# Nanobody substitutions against D67c9873-148d-4e96-a617-e37e28981b5f-CDS

Target, D67c9873-148d-4e96-a617-e37e28981b5f-CDS from sordariomyceta: MSNKITNARIAELQRLMDRKDELRTTIQEKQDAMQRIVDTMNEEAQTLTSSSAKAVMAARGKVSSTLSYQDEVDSYEIAIARLEELYAEVEAELKGLQELMEPQDST

Starting nanobody, numbered sequentially along the chain: QVQLQESGGGLVQAGGSLRLSCAASGSTFGPRYMGWYRQAPGKQREFVAISTIIGTFYAGSVKGRFTISRDNAKNTVYLQMNSLEPEDTAVYYCNVIEDDQRYWGQGTQVTVSA

Backbone model:
Amino acid sequence: MSNKITNARIAELQRLMDRKDELRTTIQEKQDAMQRIVDTMNEEAQTLTSSSAKAVMAARGKVSSTLSYQDEVDSYEIAIARLEELYAEVEAELKGLQELMEPQDST
Amino acid sequence: QVQLQESGGGLVQAGGSLRLSCAASGSTFGPRYMGWYRQAPGKQREFVAISTIIGTFYAGSVKGRFTISRDNAKNTVYLQMNSLEPEDTAVYYCNVIEDDQRYWGQGTQVTVSA
């Protein structure tokens, strides 16, 4: 295999690995943000007198509408699910490229 | 059209365990995003857990007691529920997101008696 072709495939391998890391990081950030919303909903369901729950709602600029929280969670879930699909596509490309770079048996 | 078939709900005493199952069909490549919600009488629907390609994610109220797992060969997600408490009583809904569309199961009742 020529150095030019091998170098091109190595560069593409690195690009796919970097892309996978970016997607993983973005998914984690969105999961963490969604976790905070879910925890806020649980705290509000258990107590309405907590100053922590009131402070969180005031910081979000919202009335205590459960439809608003659920819309945000739904939006995070849809975004995460789409990012998961992209991650799977990158993984498939990565595996395909790695198989092309493997030596064939010569005996 | 993704279709979901749930099973495993029932009546159990506090401290007991149940295992829910949800099989997905009608997906070309199998769903990537599968999880569980629950809704108790008089309460809002509540996120419980998800299983993704990268890992698992739980609501704080069930972390350490519930375990989500999946069998990709069967396109099936499971929810192992241990140390059940009366406040876990709810209808549990399986859900999947694929191609920007969410699909719901019919729900399965879980009742935890004191």

All structures and binding outcomes were predicted by computation, and none was measured.

## Design 1: Arg102 to Lys

Changing the nanobody's Arg102 to Lys, in CDR3, left predicted binding about the same. Arginine had formed salt bridges with the target's Asp74 and Glu77, and lysine kept them while also resting against Glu77. Either positive side chain appeared to suit this acidic patch. The starting nanobody remained the parent sequence.

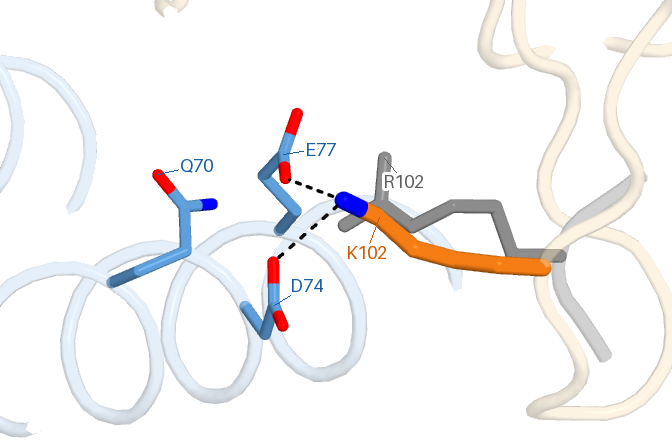
Arg102 to Lys beside the target's Gln70, Asp74 and Glu77, with the old side chain gray, the new one orange and target residues blue. These views use one predicted model apiece and draw its polar contacts as dashes; only those that persist from model to model count as bonds in the text.

## Design 2: Phe57 to Leu

With Phe57 to Leu in CDR2, the nanobody was predicted to bind more tightly. Phenylalanine had lain against the target's Met34 and Gln35; leucine kept those contacts and added Gln31 and Val38. A branched aliphatic side chain probably fitted this helical surface better than a flat ring.

Nearby, the nanobody's Thr52 gained a hydrogen bond to the target's Gln31, while Ile53 and Ile54 gained contact with the target's Ile27 and Gln28, respectively, and left Ala88 and Tyr87. Much of that shift had also appeared in design 1 without benefit, which pointed to leucine's own packing as the likelier cause. This design became the parent sequence.

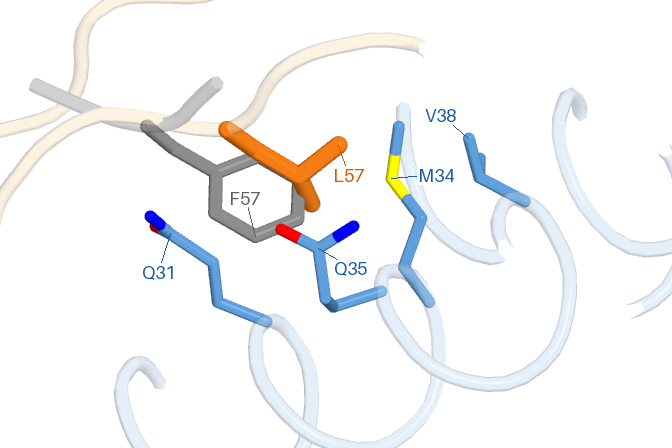
Phe57 to Leu with the target's Gln31, Met34, Gln35 and Val38.

## Design 3: Tyr33 to Leu

The CDR1 substitution Tyr33 to Leu was predicted to bind about as tightly as the parent sequence. Leucine preserved tyrosine's packing against the target's Glu77, Ile80 and Ala81. The hydrogen bond to Glu77 disappeared, and a backbone hydrogen bond to the target's Glu84 appeared. Covering this patch may have mattered more than supplying a hydroxyl group. Tyr33 was retained.

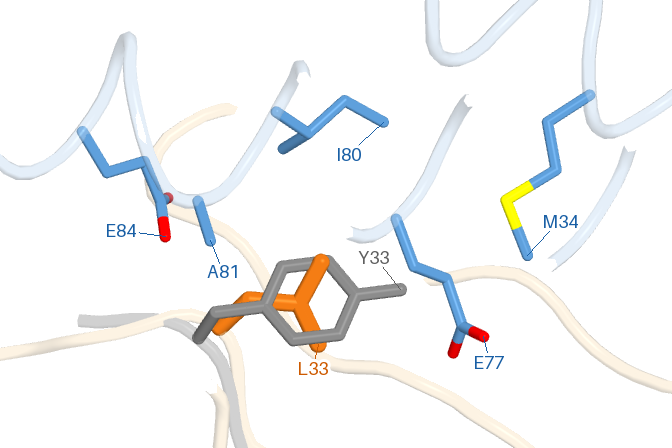
Tyr33 to Leu with the target's Met34, Glu77, Ile80, Ala81 and Glu84.

## Design 4: Asp100 to Glu

Asp100 to Glu, in CDR3, made no appreciable difference to predicted binding. Aspartate had only grazed the target's Ile78 and Arg82. Glutamate, longer by a methylene group, settled against Ile78, but this contact at the edge of the interface apparently added little. The substitution was not kept.

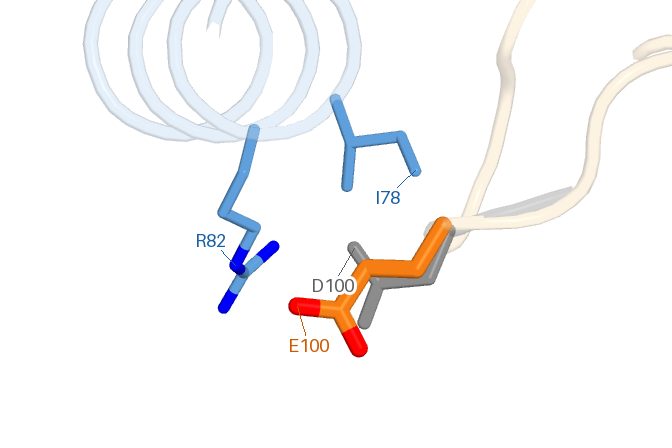
Asp100 to Glu near the target's Ile78 and Arg82.

## Design 5: Gly55 to His

The design carrying Gly55 to His in CDR2 was predicted to bind more weakly. Glycine had made only glancing contact with the target's Gln31, whereas histidine lay against Gln28 and Gln31 and hydrogen-bonded to Gln28.

Its neighbors fared differently: the nanobody's Ile53 and Ile54 both lost the target's Ile27, and Ile54 also gave up Gln28 while regaining Tyr87. Making room for a ring probably displaced the loop, at a cost that new polar contacts here and elsewhere did not repay. Gly55 stayed.

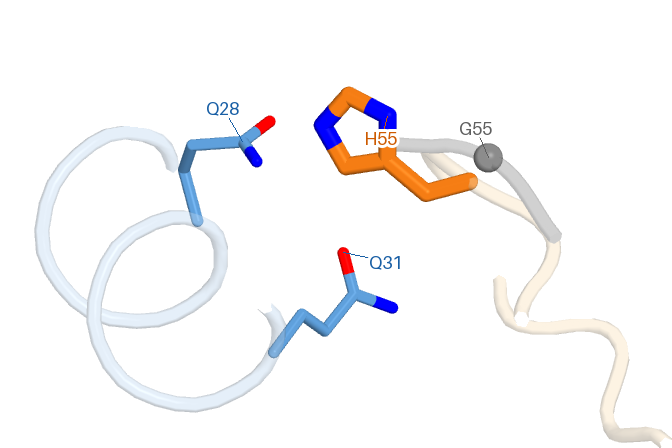
Gly55 to His beside the target's Gln28 and Gln31.

## Design 6: Thr52 to Gln

Weaker binding was predicted for Thr52 to Gln, in CDR2. Threonine had sat between the target's Gln31 and Glu84, hydrogen-bonding to Gln31. Glutamine did the same and also reached Ile80. However, the nanobody's Ile53 lost contact with the target's Ile27, and Ile54 with Gln31, suggesting that the longer side chain disturbed how the loop was seated. The parent sequence kept Thr52.

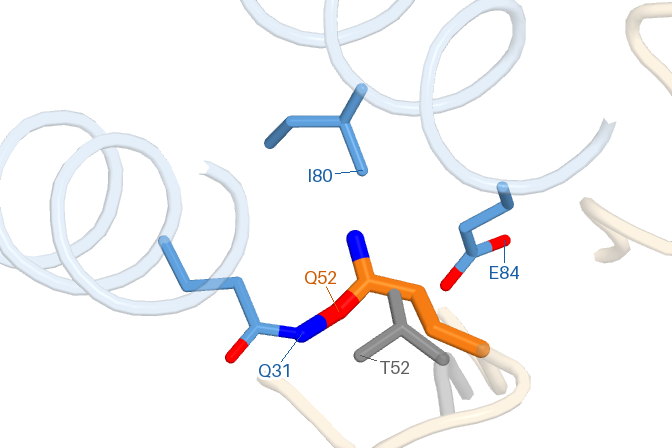
Thr52 to Gln with the target's Gln31, Ile80 and Glu84.

## Design 7: Glu98 to Ser

After Glu98 to Ser in CDR3, predicted binding was essentially unchanged. Glutamate had placed a negative charge near the target's Glu85, which the small, neutral serine only brushed. Removing a like charge can help, but this repulsion may have been mild, as it often is where side chains can turn toward water. Glu98 was retained.

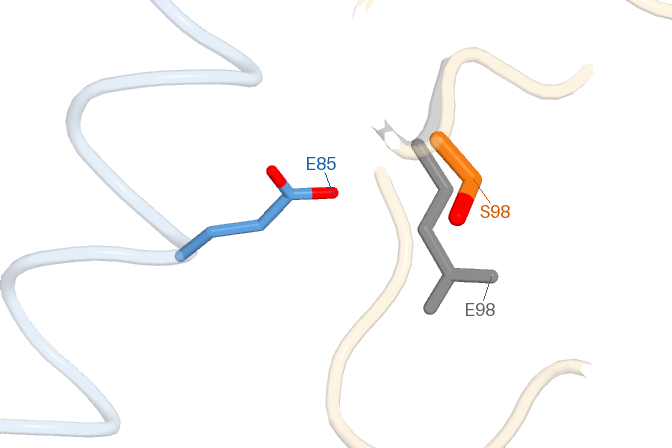
Glu98 to Ser near the target's Glu85.

## Design 8: Ile54 to Val

Ile54 to Val, in CDR2, gave a design predicted to bind more tightly. Although smaller by a carbon, valine touched the same target residues as isoleucine: Arg24, Ile27, Gln28 and Gln31.

The differences lay on either side. The nanobody's Ile53 gained a backbone hydrogen bond to the target's Arg24 while losing its packing against Glu84, and Gly55 gained a backbone hydrogen bond to the target's Gln31. In CDR1, Arg32 picked up contact with the target's Glu85. The shorter side chain plausibly let the CDR2 backbone settle closer to the helix. This design, carrying Val54 and Leu57, became the parent sequence.

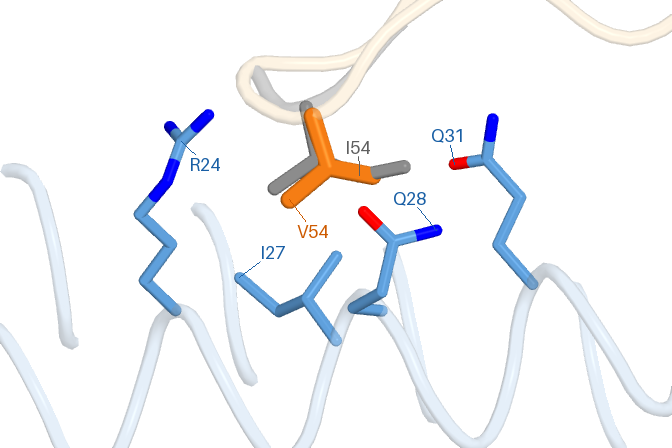
Ile54 to Val with the target's Arg24, Ile27, Gln28 and Gln31.

## Design 9: Thr52 to His

With Thr52 to His, the nanobody was predicted to bind far more weakly. Histidine kept threonine's contacts, reached the target's Ile80 and added a hydrogen bond to Glu84. Elsewhere, despite some new contacts, the nanobody's Ile53 lost its backbone hydrogen bond to the target's Arg24, framework Phe47 left the target's Met34, and Arg32 left Glu85. As with glutamine, extra bulk here seemed to unsettle the surrounding interface. The substitution was discarded.

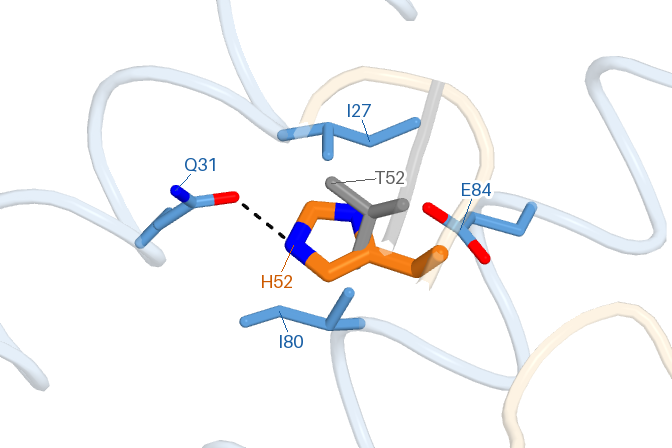
Thr52 to His with the target's Ile27, Gln31, Ile80 and Glu84.

## Design 10: Val54 to Leu

Val54 to Leu was predicted to make the nanobody bind more weakly. Leucine still touched the target's Arg24 and Ile27 but no longer Gln28 or Gln31. The backbone hydrogen bonds that had arrived with valine both vanished, and the nanobody's Ile53 traded the target's Ile27 for Glu84. Together with the isoleucine result, this suggested that a compact side chain let the loop sit best. Val54 stayed.

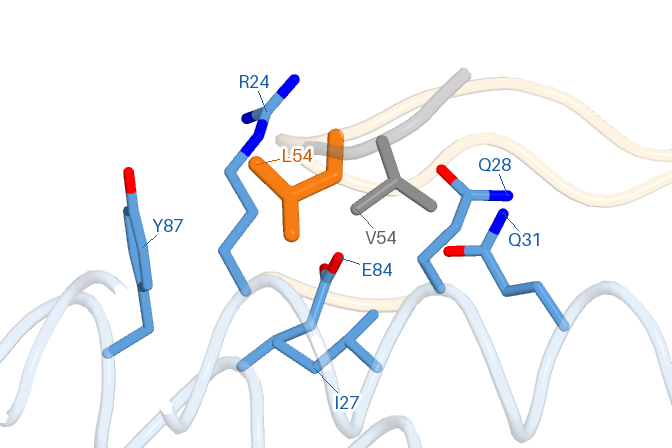
Val54 to Leu with the target's Arg24, Ile27, Gln28, Gln31, Glu84 and Tyr87.

## Design 11: Arg102 to Lys

Arg102 to Lys, now on the parent sequence containing Val54 and Leu57, left predicted binding much as it was. Lysine again preserved the salt bridges to the target's Asp74 and Glu77, and the nanobody's Asp100 gained contact with the target's Ile78. The shared positive charge probably made the two residues interchangeable. Arg102 was kept.

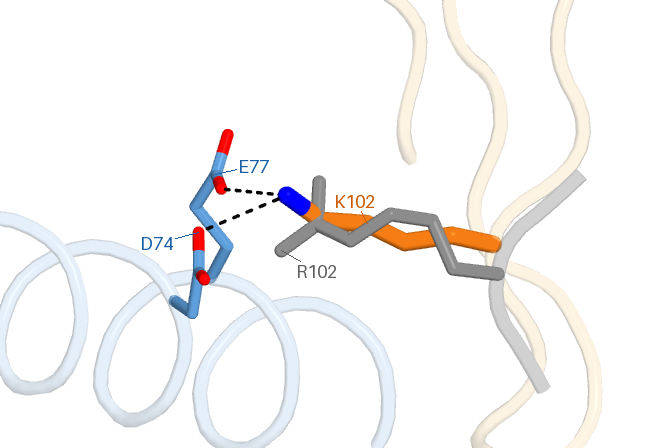
Arg102 to Lys beside the target's Asp74 and Glu77.

## Design 12: Ile53 to Phe

For Ile53 to Phe, in CDR2, the prediction was weaker binding. Phenylalanine kept isoleucine's contacts with the target's Ile27 and Tyr87 and its backbone hydrogen bond to Glu84, and added packing against Arg24 and Glu84. But the backbone hydrogen bond to Arg24 was lost, as were the nanobody's Gly55 bond to the target's Gln31 and Val54 contact with Gln28. The ring likely took up room the loop needed for a close approach. Ile53 was retained.

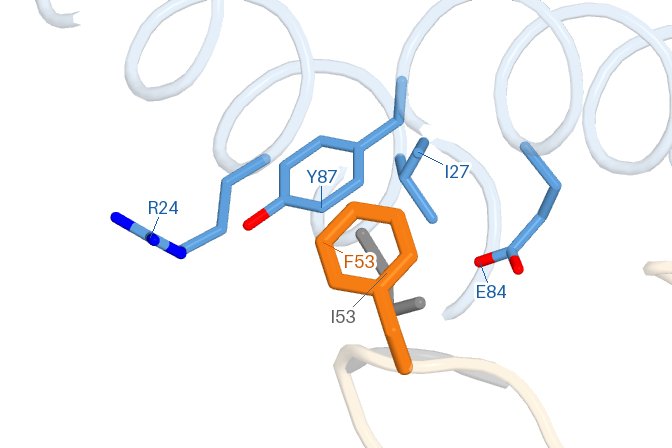
Ile53 to Phe with the target's Arg24, Ile27, Glu84 and Tyr87.

## Design 13: Tyr33 to Leu

On this parent sequence, Tyr33 to Leu was predicted to bind neither more tightly nor more weakly. Leucine again covered the target's Glu77, Ile80 and Ala81, exchanging the hydrogen bond to Glu77 for a backbone bond to Glu84. Other contacts shifted without net effect: the nanobody's Phe47 reached the target's Val73, for example, while Tyr58 lost its backbone hydrogen bond to Gln35. Tyr33 stayed.

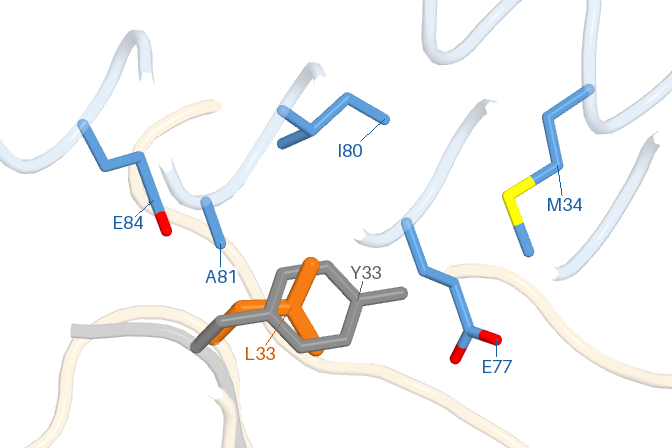
Tyr33 to Leu with the target's Met34, Glu77, Ile80, Ala81 and Glu84.

## Design 14: Thr52 to Met

The Thr52 to Met design was predicted to bind far more weakly. Methionine touched the target's Gln31, Ile80 and Glu84 but lacked threonine's hydrogen bond to Gln31. The backbone bonds from the nanobody's Ile53 and Gly55 to the target's Arg24 and Gln31 also disappeared. Since glutamine and histidine had kept position 52's hydrogen bond and still fared worse than threonine, size was the likeliest common cause. Thr52 was kept.

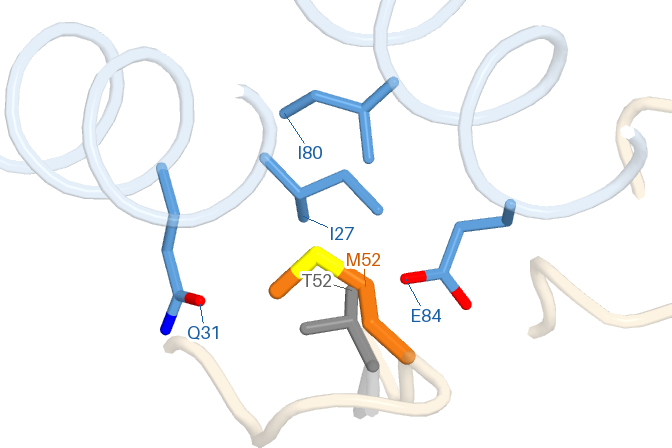
Thr52 to Met with the target's Ile27, Gln31, Ile80 and Glu84.

## Design 15: Arg32 to Tyr

Predicted binding held roughly level with Arg32 to Tyr, in CDR1. Arginine had rested against the target's Glu84, Glu85 and Ala88, whereas tyrosine only skimmed Glu84. Despite its acidic neighbors, arginine had formed no salt bridge, which may explain why its charge and contacts were dispensable. The parent sequence was unchanged.

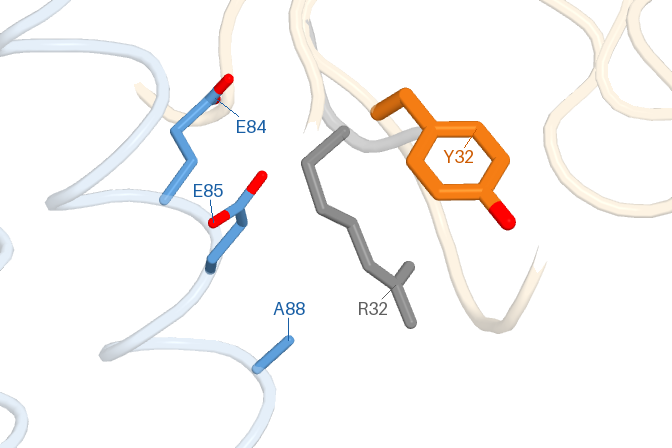
Arg32 to Tyr near the target's Glu84, Glu85 and Ala88.

## Design 16: Tyr58 to Leu

Tyr58 to Leu, in CDR2, was predicted to bind about as well as the parent sequence. Both residues made a backbone hydrogen bond to the target's Gln35, and neither side chain lay against the target. A contact made through the main chain can readily survive such a swap. Tyr58 was retained.

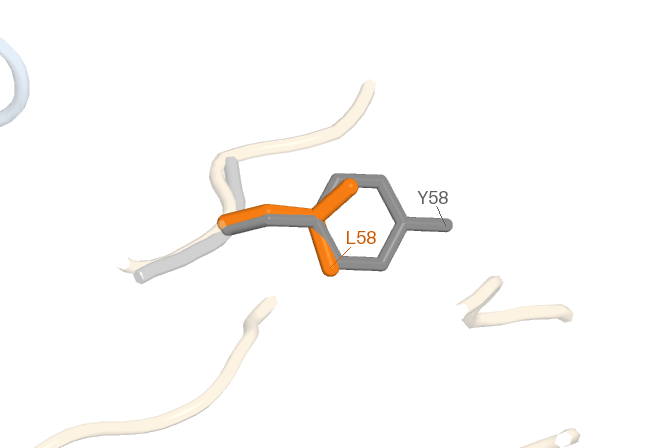
Tyr58 to Leu, with no target residue close enough to be drawn.

## Design 17: Asp100 to Glu

Asp100 to Glu had little effect on predicted binding in this parent sequence too. Aspartate's faint contact with the target's Ile78 and Arg82 again gave way to firmer contact with Ile78. The nanobody's Ser61 gained a backbone hydrogen bond to the target's Asn42, while Arg32 lost contact with Glu85. These peripheral changes seemed to count for little, and Asp100 stayed.

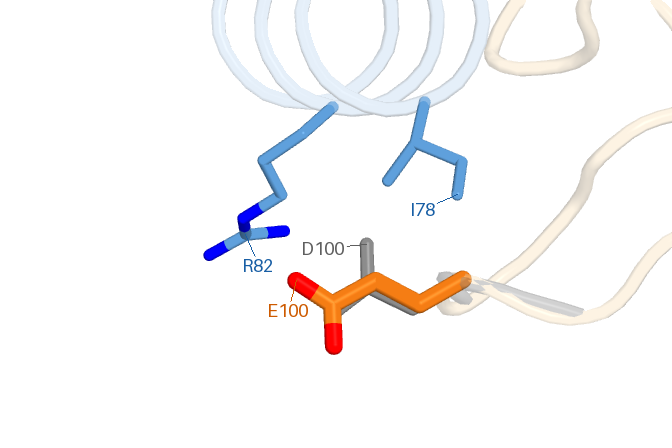
Asp100 to Glu near the target's Ile78 and Arg82.

## The final nanobody and what the predictions favored

Design 8 was the best overall. It carried Phe57 to Leu and Ile54 to Val, had a confidently modelled interface, and was predicted to bind far more tightly than the starting nanobody.

Final sequence: QVQLQESGGGLVQAGGSLRLSCAASGSTFGPRYMGWYRQAPGKQREFVAISTIVGTLYAGSVKGRFTISRDNAKNTVYLQMNSLEPEDTAVYYCNVIEDDQRYWGQGTQVTVSA

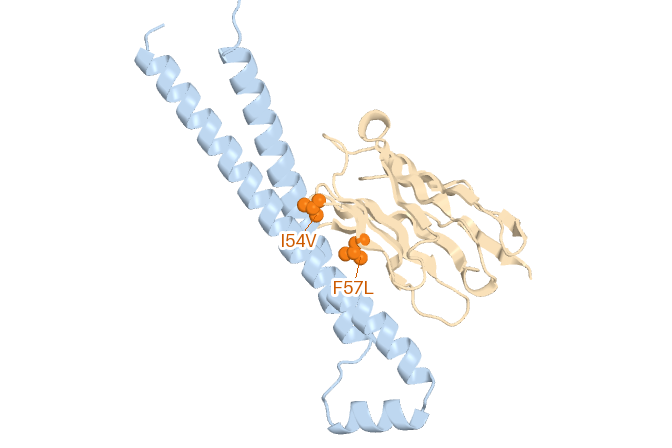
The whole final complex, with the target pale blue, the nanobody pale orange and the side chains that differ from the start shown as orange spheres.

The predictions favored a compact CDR2 fitted closely to the target's helices. In the nanobody, that meant a small, polar Thr52 between the target's Gln31 and Glu84, an aliphatic Ile53 against Ile27 and Tyr87, and a short, branched Val54 along the stretch from Arg24 to Gln31. Gly55 left room for the loop, and Leu57 covered the target's Gln31, Met34, Gln35 and Val38. This arrangement came with backbone hydrogen bonds to the target's Arg24, Gln31 and Glu84.

Around that loop, the nanobody's position 33 accepted tyrosine or leucine over the target's Ile80 and Ala81, and position 102 accepted arginine or lysine opposite Asp74 and Glu77; no uncharged residue was tried there. The nanobody's Tyr37, Phe47, Ile97 and Asp99 also contacted the target but were never varied. Substitutions at its positions 32, 58, 98 and 100 made little predicted difference.

Above all, the predictions argued against added bulk at nanobody positions 52 to 55, especially 52. Larger side chains there often gained contacts of their own while costing their neighbors packing or backbone hydrogen bonds, so the fit of the whole loop appeared to matter more than the reach of any one residue.